Substitutions in a nanobody against a DUF4625 domain-containing protein

A glutamine on a strand, with acidic residues on either side and an isoleucine close by, marks the site examined here on the DUF4625 domain-containing protein from Saprospirales. All structures and binding effects are computed rather than measured, and they may be mistaken.

Target sequence: MKMLKYSSLLMLALSVMVFTGCDEEDDHDHDHDHNEITINILEPGADEVVADASDVHIHIEVEATDTNHDIDIVLHPDGDVDTKIIDQHMHDHDQKVVFEQDIDLSGYPAGTKFHLEVEACSDHDCEEKVFADVEFSIQ

Starting nanobody: EVQLVESGGGLVQPGGSLTLSCAASGFLFRSFLMAWYRQAPGKKRELVAFITEYGIPSYMKSVKGRFTISRDNAKNSVYLQMNSLRAEDTAVYYCAAQRENSESAYWGQGTLVTVSS

A model of the two together, with the target as the first chain:
Amino acid sequence: MKMLKYSSLLMLALSVMVFTGCDEEDDHDHDHDHNEITINILEPGADEVVADASDVHIHIEVEATDTNHDIDIVLHPDGDVDTKIIDQHMHDHDQKVVFEQDIDLSGYPAGTKFHLEVEACSDHDCEEKVFADVEFSIQ
Amino acid sequence: EVQLVESGGGLVQPGGSLTLSCAASGFLFRSFLMAWYRQAPGKKRELVAFITEYGIPSYMKSVKGRFTISRDNAKNSVYLQMNSLRAEDTAVYYCAAQRENSESAYWGQGTLVTVSS
């Protein structure tokens, strides 16, 4: 379903059509569709230089005004998106979802930079997404 | 067929130790991240620890320093050494195998750990 989302959006854009489908009954007025997602990457801080590479603290909180859905968390070295040290998928409908892990990155050279990326879906079909990221390095 | 078979669960007193094992088959074990999750009654399943295909371990904060995850690629196995066990560690523990960029994982059936006086 998610893979078809992007293809469907592209094809729908080419079709341009659906405007009449929305003319009267697409507004199923019983629904509150506005769900605001806030991604807070509490640790590491942006551009933080982590002093103890053997004990890197990861603390992410994702808050929704209505409900959460799918959340993806990725950690990779800078310039190496294919090496996903963290690649976690969470499906959670709570208004507050927390991810906390301590990870040992001491196998990487001092000065290595990492990207921590978080993606959260605003709706069940993940038609809208919120993104956040930080870059940090180890000592 | 992919299989993940957990073992080593049981009843132990607070302060005690257990080693969980997970034997894997049916996939290229060395190329997968291996994880332990746990689920206590009435609670959500939570990520306890994982170890990447590169040997990088990670732990949830409440178990850091008490639990050690390791893997043996020659035996297609992942282990969780649990020391200084507490009542709050009581849960069914699940082994999971995750591809680096996969939206899905393979799951074992779980092994029960009970920490009780």

That glutamine is target Q101. In the starting model, the binder's CDR2 loop runs beside it, pairs its backbone with target D102 and D104, and covers target I85, I86 and I103. Framework lysines form salt bridges to acidic target residues. Each trial modifies the baseline, meaning the best design so far, and is compared with it.

Trial 1 combines F50L and N101Q. Binder F50 in CDR2 rests against target I86 and I103, while binder N101 in CDR3 grazes target D87. When the pair is modeled, the complex is destabilized, and the baseline stands. No reliable pose emerges. Leucine may cover the isoleucines less fully than the aromatic ring, but either substitution could be responsible.

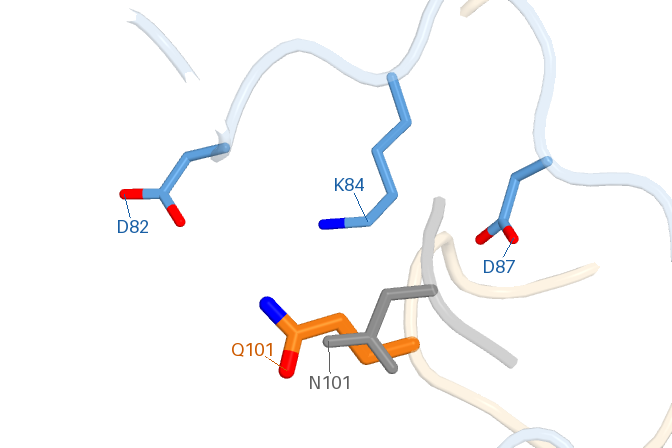
N101Q near target D82, K84 and D87, with the old side chain gray, the new one orange and target residues blue. These views use one predicted model apiece and draw its polar contacts as dashes; the text goes by what most predictions agree on, which may be fewer bonds.

Trial 2 introduces L33H in CDR1 and T52Y in CDR2. Binder L33 brushes target I85, and binder T52 lies against the same residue. The variant is predicted to bind less strongly and is set aside. Its placement is uncertain, though two rings with polar groups may fit poorly around this hydrophobic side chain.

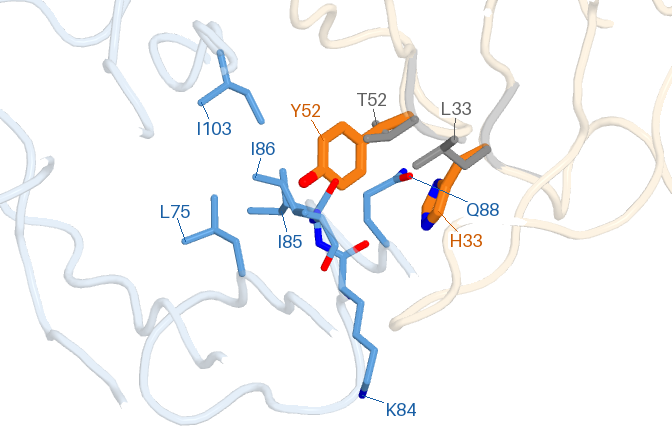
L33H and T52Y, overlaid on the baseline pose, near target K84, I85 and I86.

Trial 3 makes P57I in CDR2, where the proline contacts target D104 and shares a backbone hydrogen bond with it. Provided P57I is present, the binder's hold is predicted to tighten greatly, and the variant becomes the baseline. Binder I57 keeps the hydrogen bond, and binder S102 gains a backbone bond to target D87. The bond from binder Y59 to target Q101 and the salt bridge from binder K61 to target E100 are lost. Isoleucine favors an extended backbone, so it plausibly suits strand pairing better than proline does.

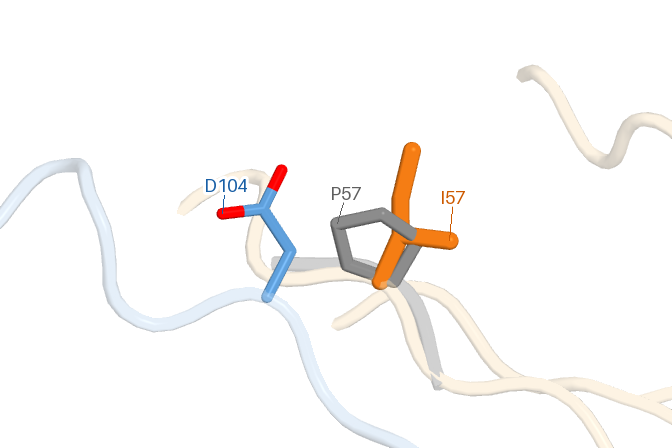
P57I beside target D104.

Trial 4 tests S58D in CDR2. The serine hydrogen-bonds to target Q101 and the backbone of target D102, and sits against target I103. The takeaway for S58D is that predicted binding deteriorates sharply, so the serine stays. The model finds no dependable arrangement. A carboxylate is probably costly to bury in a close-fitting spot on an already acidic strand.

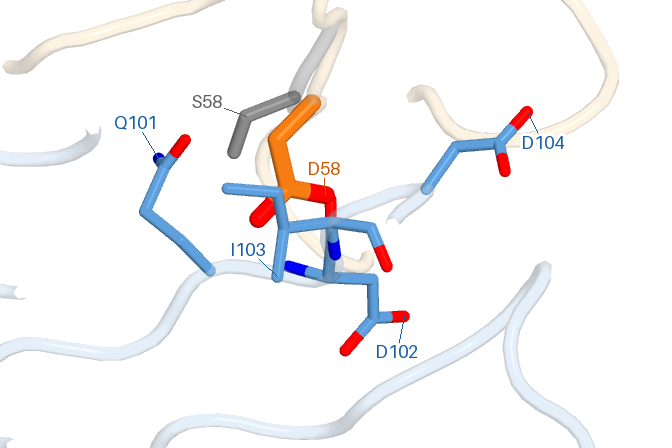
S58D, overlaid on the baseline pose, with target Q101, D102, I103 and D104.

Trial 5 makes I56F in CDR2, where the isoleucine nestles among target I85, I103 and Y108. The computed effect on binding is strongly detrimental, and the baseline is retained. New contacts cannot be assigned. Both side chains are hydrophobic, which suggests that the larger, flat ring is a poor match in shape.

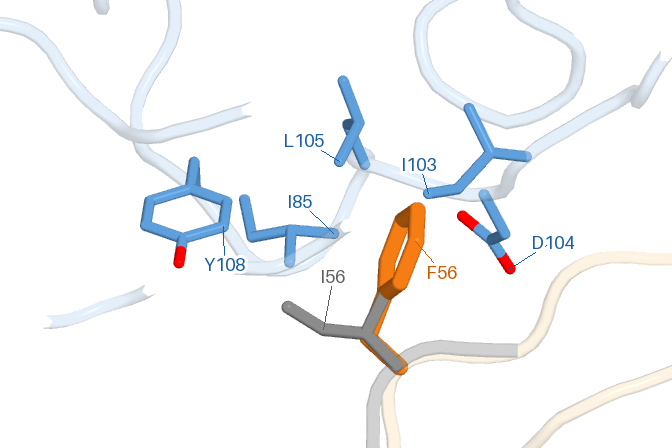
I56F, overlaid on the baseline pose, among target I85, I103 and Y108.

Trial 6 pairs S58A with E103S. Binder S58 bonds to target Q101 and D102, and binder E103 in CDR3 leans on target H89. Set against the baseline, the variant is predicted to be a much weaker binder and is dropped. It has no trustworthy pose. Loss of the hydroxyl at position 58 is a likely cause, although the shorter side chain at 103 may contribute.

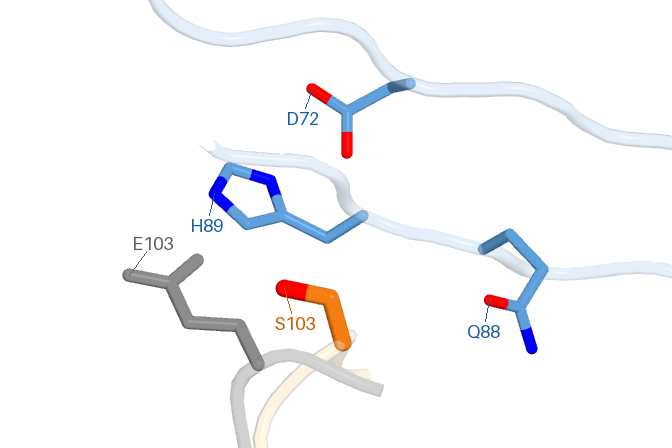
E103S, overlaid on the baseline pose, near target D72, Q88 and H89.

Trial 7 combines L33V and R99G. Binder L33 only skims target I85, and binder R99 in CDR3 has no persistent target contact. When both are modeled, the complex is stabilized, and they join P57I in the baseline. Neither new residue contacts the target steadily. Binder N101 loses its contact with target D87, and binder S102 its hydrogen bonds to target D87 and H89. The contacts do not explain the gain.

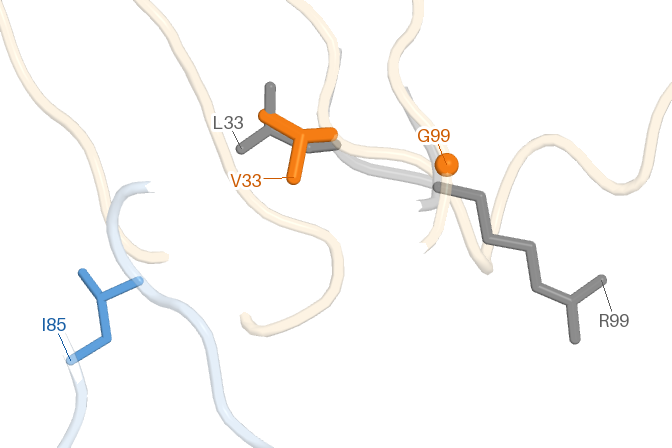
L33V and R99G with target I85.

Trial 8 tests Y59E in CDR2, where the tyrosine pairs its backbone with that of target D102. The variant is expected to bind far less strongly and is not kept. Its position on the target is unresolved. Glutamate could make the same backbone bond, so the penalty may reflect repulsion from the acidic strand or loss of the aromatic ring.

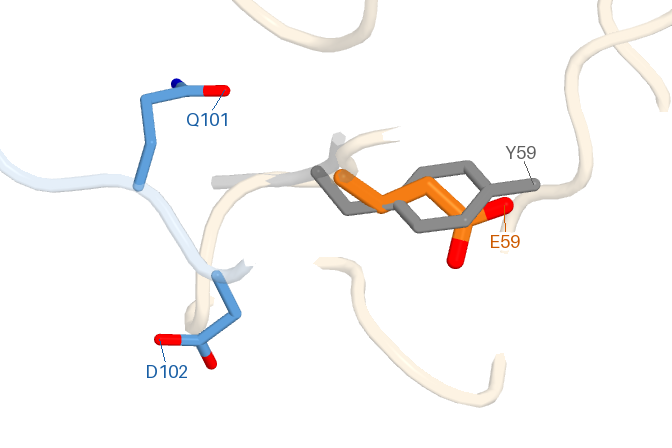
Y59E, overlaid on the baseline pose, beside target Q101 and D102.

Trial 9 introduces S58Y and E100Q. Binder S58 engages target Q101, D102 and I103, whereas binder E100 in CDR3 just reaches target D87. With both present, the binder's hold is expected to loosen greatly, leaving the baseline unchanged. No clear binding mode appears. Tyrosine is probably too large for the serine's space, though this trial cannot separate the substitutions.

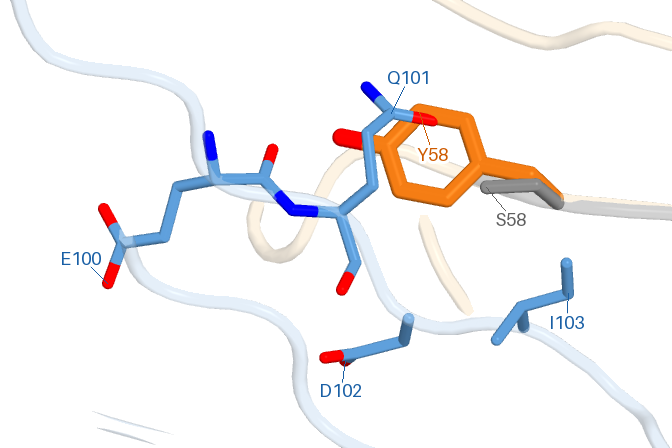
S58Y, overlaid on the baseline pose, with target E100, Q101, D102 and I103.

Trial 10 combines I57N and S102Y. Binder I57 shares a backbone bond with target D104, and binder S102 in CDR3 lightly contacts target D72, D87 and H89. The takeaway is that modeled binding deteriorates, and neither substitution is carried forward. The binder shifts, with its N57 preserving the backbone bond and its Y102 resting on target H89. Asparagine may support strand geometry less well than isoleucine, or the tyrosine may displace CDR3.

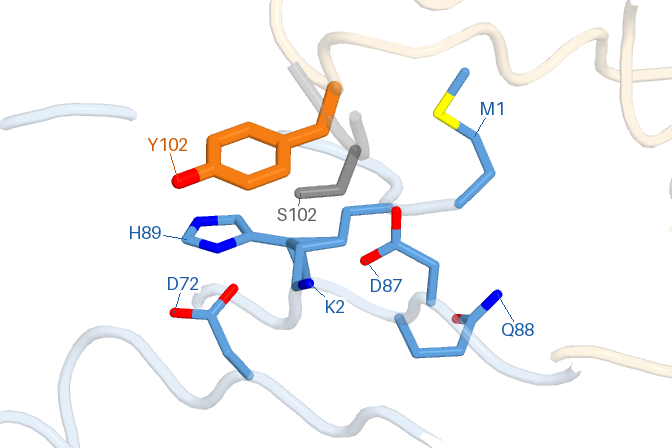
S102Y near target D72, D87, Q88 and H89.

Trial 11 makes S102Q alone, replacing the same serine at the fringe of target D72, D87 and H89. The predicted effect on binding is neutral, and the baseline stays. In a shifted pose, binder Q102 hydrogen-bonds to target D87 and lies against both it and target H89. The cost of ordering a flexible side chain may offset these added contacts.

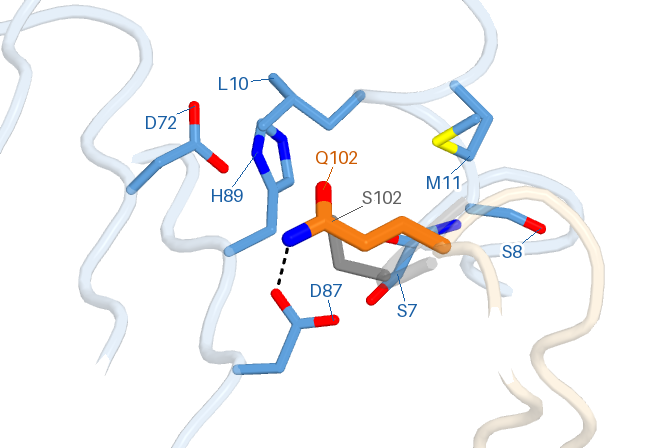
S102Q near target D72, D87 and H89, with the previous binder overlaid on the new pose.

Trial 12 pairs Y59K with Q98D. Binder Y59 bonds through its backbone to target D102, and binder Q98 in CDR3 hydrogen-bonds to the backbone of target D87. In the model the complex is destabilized, so the pair is discarded. The pose moves, binder K59 keeps its backbone bond and adds one to target Q101, and binder K64 gains a salt bridge to target D102. Binder D98, however, lacks the glutamine's hydrogen bond and places a negative charge near target D87, which may outweigh those gains.

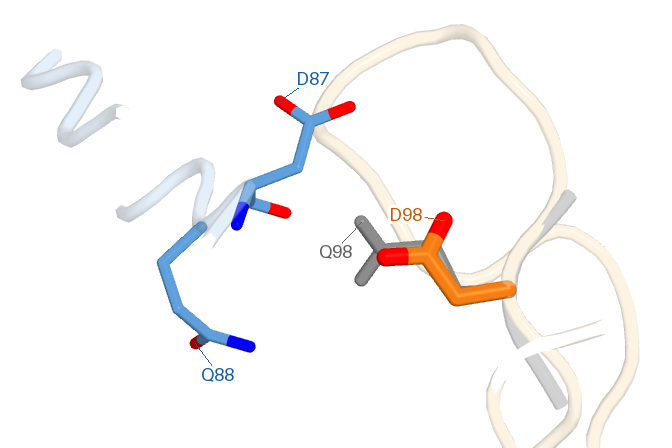
Q98D beside target D87 and Q88.

Trial 13 combines I56F and I57W. Binder I56 fits against target I85, I103 and Y108, and binder I57 pairs with target D104. The variant is predicted to bind much less strongly, and both isoleucines remain. Its contacts cannot be read with confidence. I56F alone carries a large predicted penalty and could account for this result, leaving the role of tryptophan unknown.

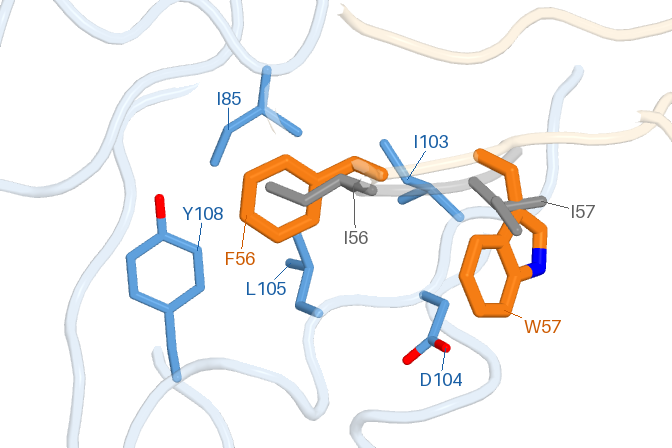
I56F and I57W with target I85, I103, D104 and Y108.

Trial 14 tests S58Y alone, replacing the serine that bonds to target Q101 and D102 and touches target I103. With tyrosine there, the binder's hold is predicted to loosen greatly, and the baseline stands. No reliable pose results. S58Y is therefore enough for a loss like that in trial 9. Together with the aspartate and alanine variants, this suggests a need for a small, uncharged hydrogen-bonding side chain.

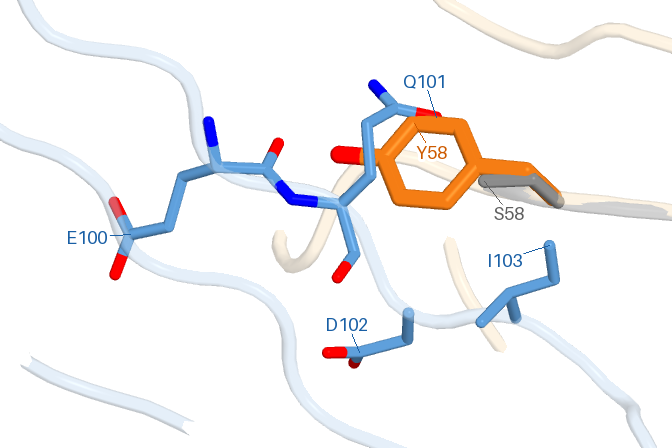
S58Y, overlaid on the baseline pose, beside target Q101, D102 and I103.

Trial 15 introduces Y54I and S102G. Binder Y54 in CDR2 has no lasting target contact in this baseline, and binder S102 grazes target D72, D87 and H89. Set against the baseline, the variant is a stronger predicted binder, and both substitutions are kept. The pose shifts, and the backbone of binder G102 hydrogen-bonds to target D87 and to the backbone of target H89. Binder E103 settles against target H89, while binder I54 makes no steady contact. Glycine may let CDR3 approach the strand more closely, but neither substitution is tested alone.

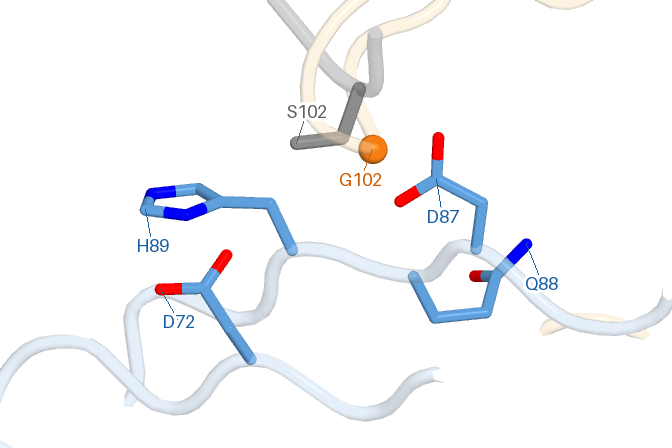
S102G with target D72, D87, Q88 and H89.

The best design of the series carries L33V, Y54I, P57I, R99G and S102G. Its predicted binding is far better than that of the start, and its interface is modeled with confidence.

Final nanobody: EVQLVESGGGLVQPGGSLTLSCAASGFLFRSFVMAWYRQAPGKKRELVAFITEIGIISYMKSVKGRFTISRDNAKNSVYLQMNSLRAEDTAVYYCAAQGENGESAYWGQGTLVTVSS

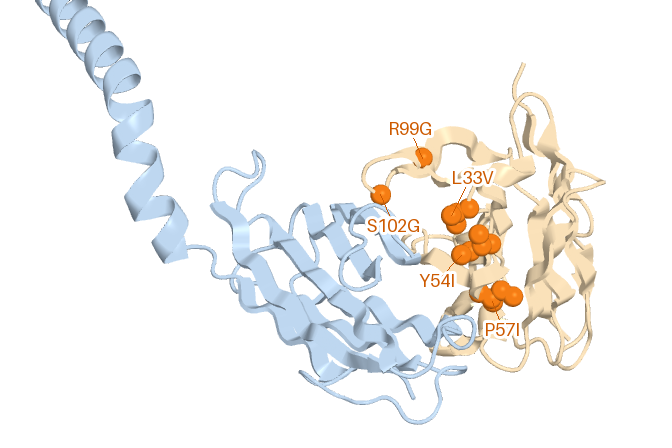
The final complex, with the target pale blue, the binder pale orange and side chains that differ from the start as orange spheres.

The predictions favor a binder whose CDR2 positions 56 to 59 lie along the target strand from Q101 to D104. They prefer a branched aliphatic side chain at 56 against target I85, I103 and Y108, a strand-friendly isoleucine at 57, a small hydroxyl at 58 and tyrosine at 59. Binder F50 supplies aromatic cover for target I86. In CDR3, the favored design uses the backbone of G102 to meet target D87 and H89, with binder E103 against the histidine. The framework, which is not varied, adds contacts from binder Y37 to target Q88 and from binder L47 to target Q88 and Q101. It also forms salt bridges from binder K44 to target D92 and D94, and from binder K64 to target D55.

The predictions disfavor proline at binder position 57, aromatic bulk at 56 or 58, and new negative charge at 58, 59 and possibly 98, all close to acidic target residues. Extra contacts alone, such as those of glutamine at binder position 102, do not ensure better predicted binding.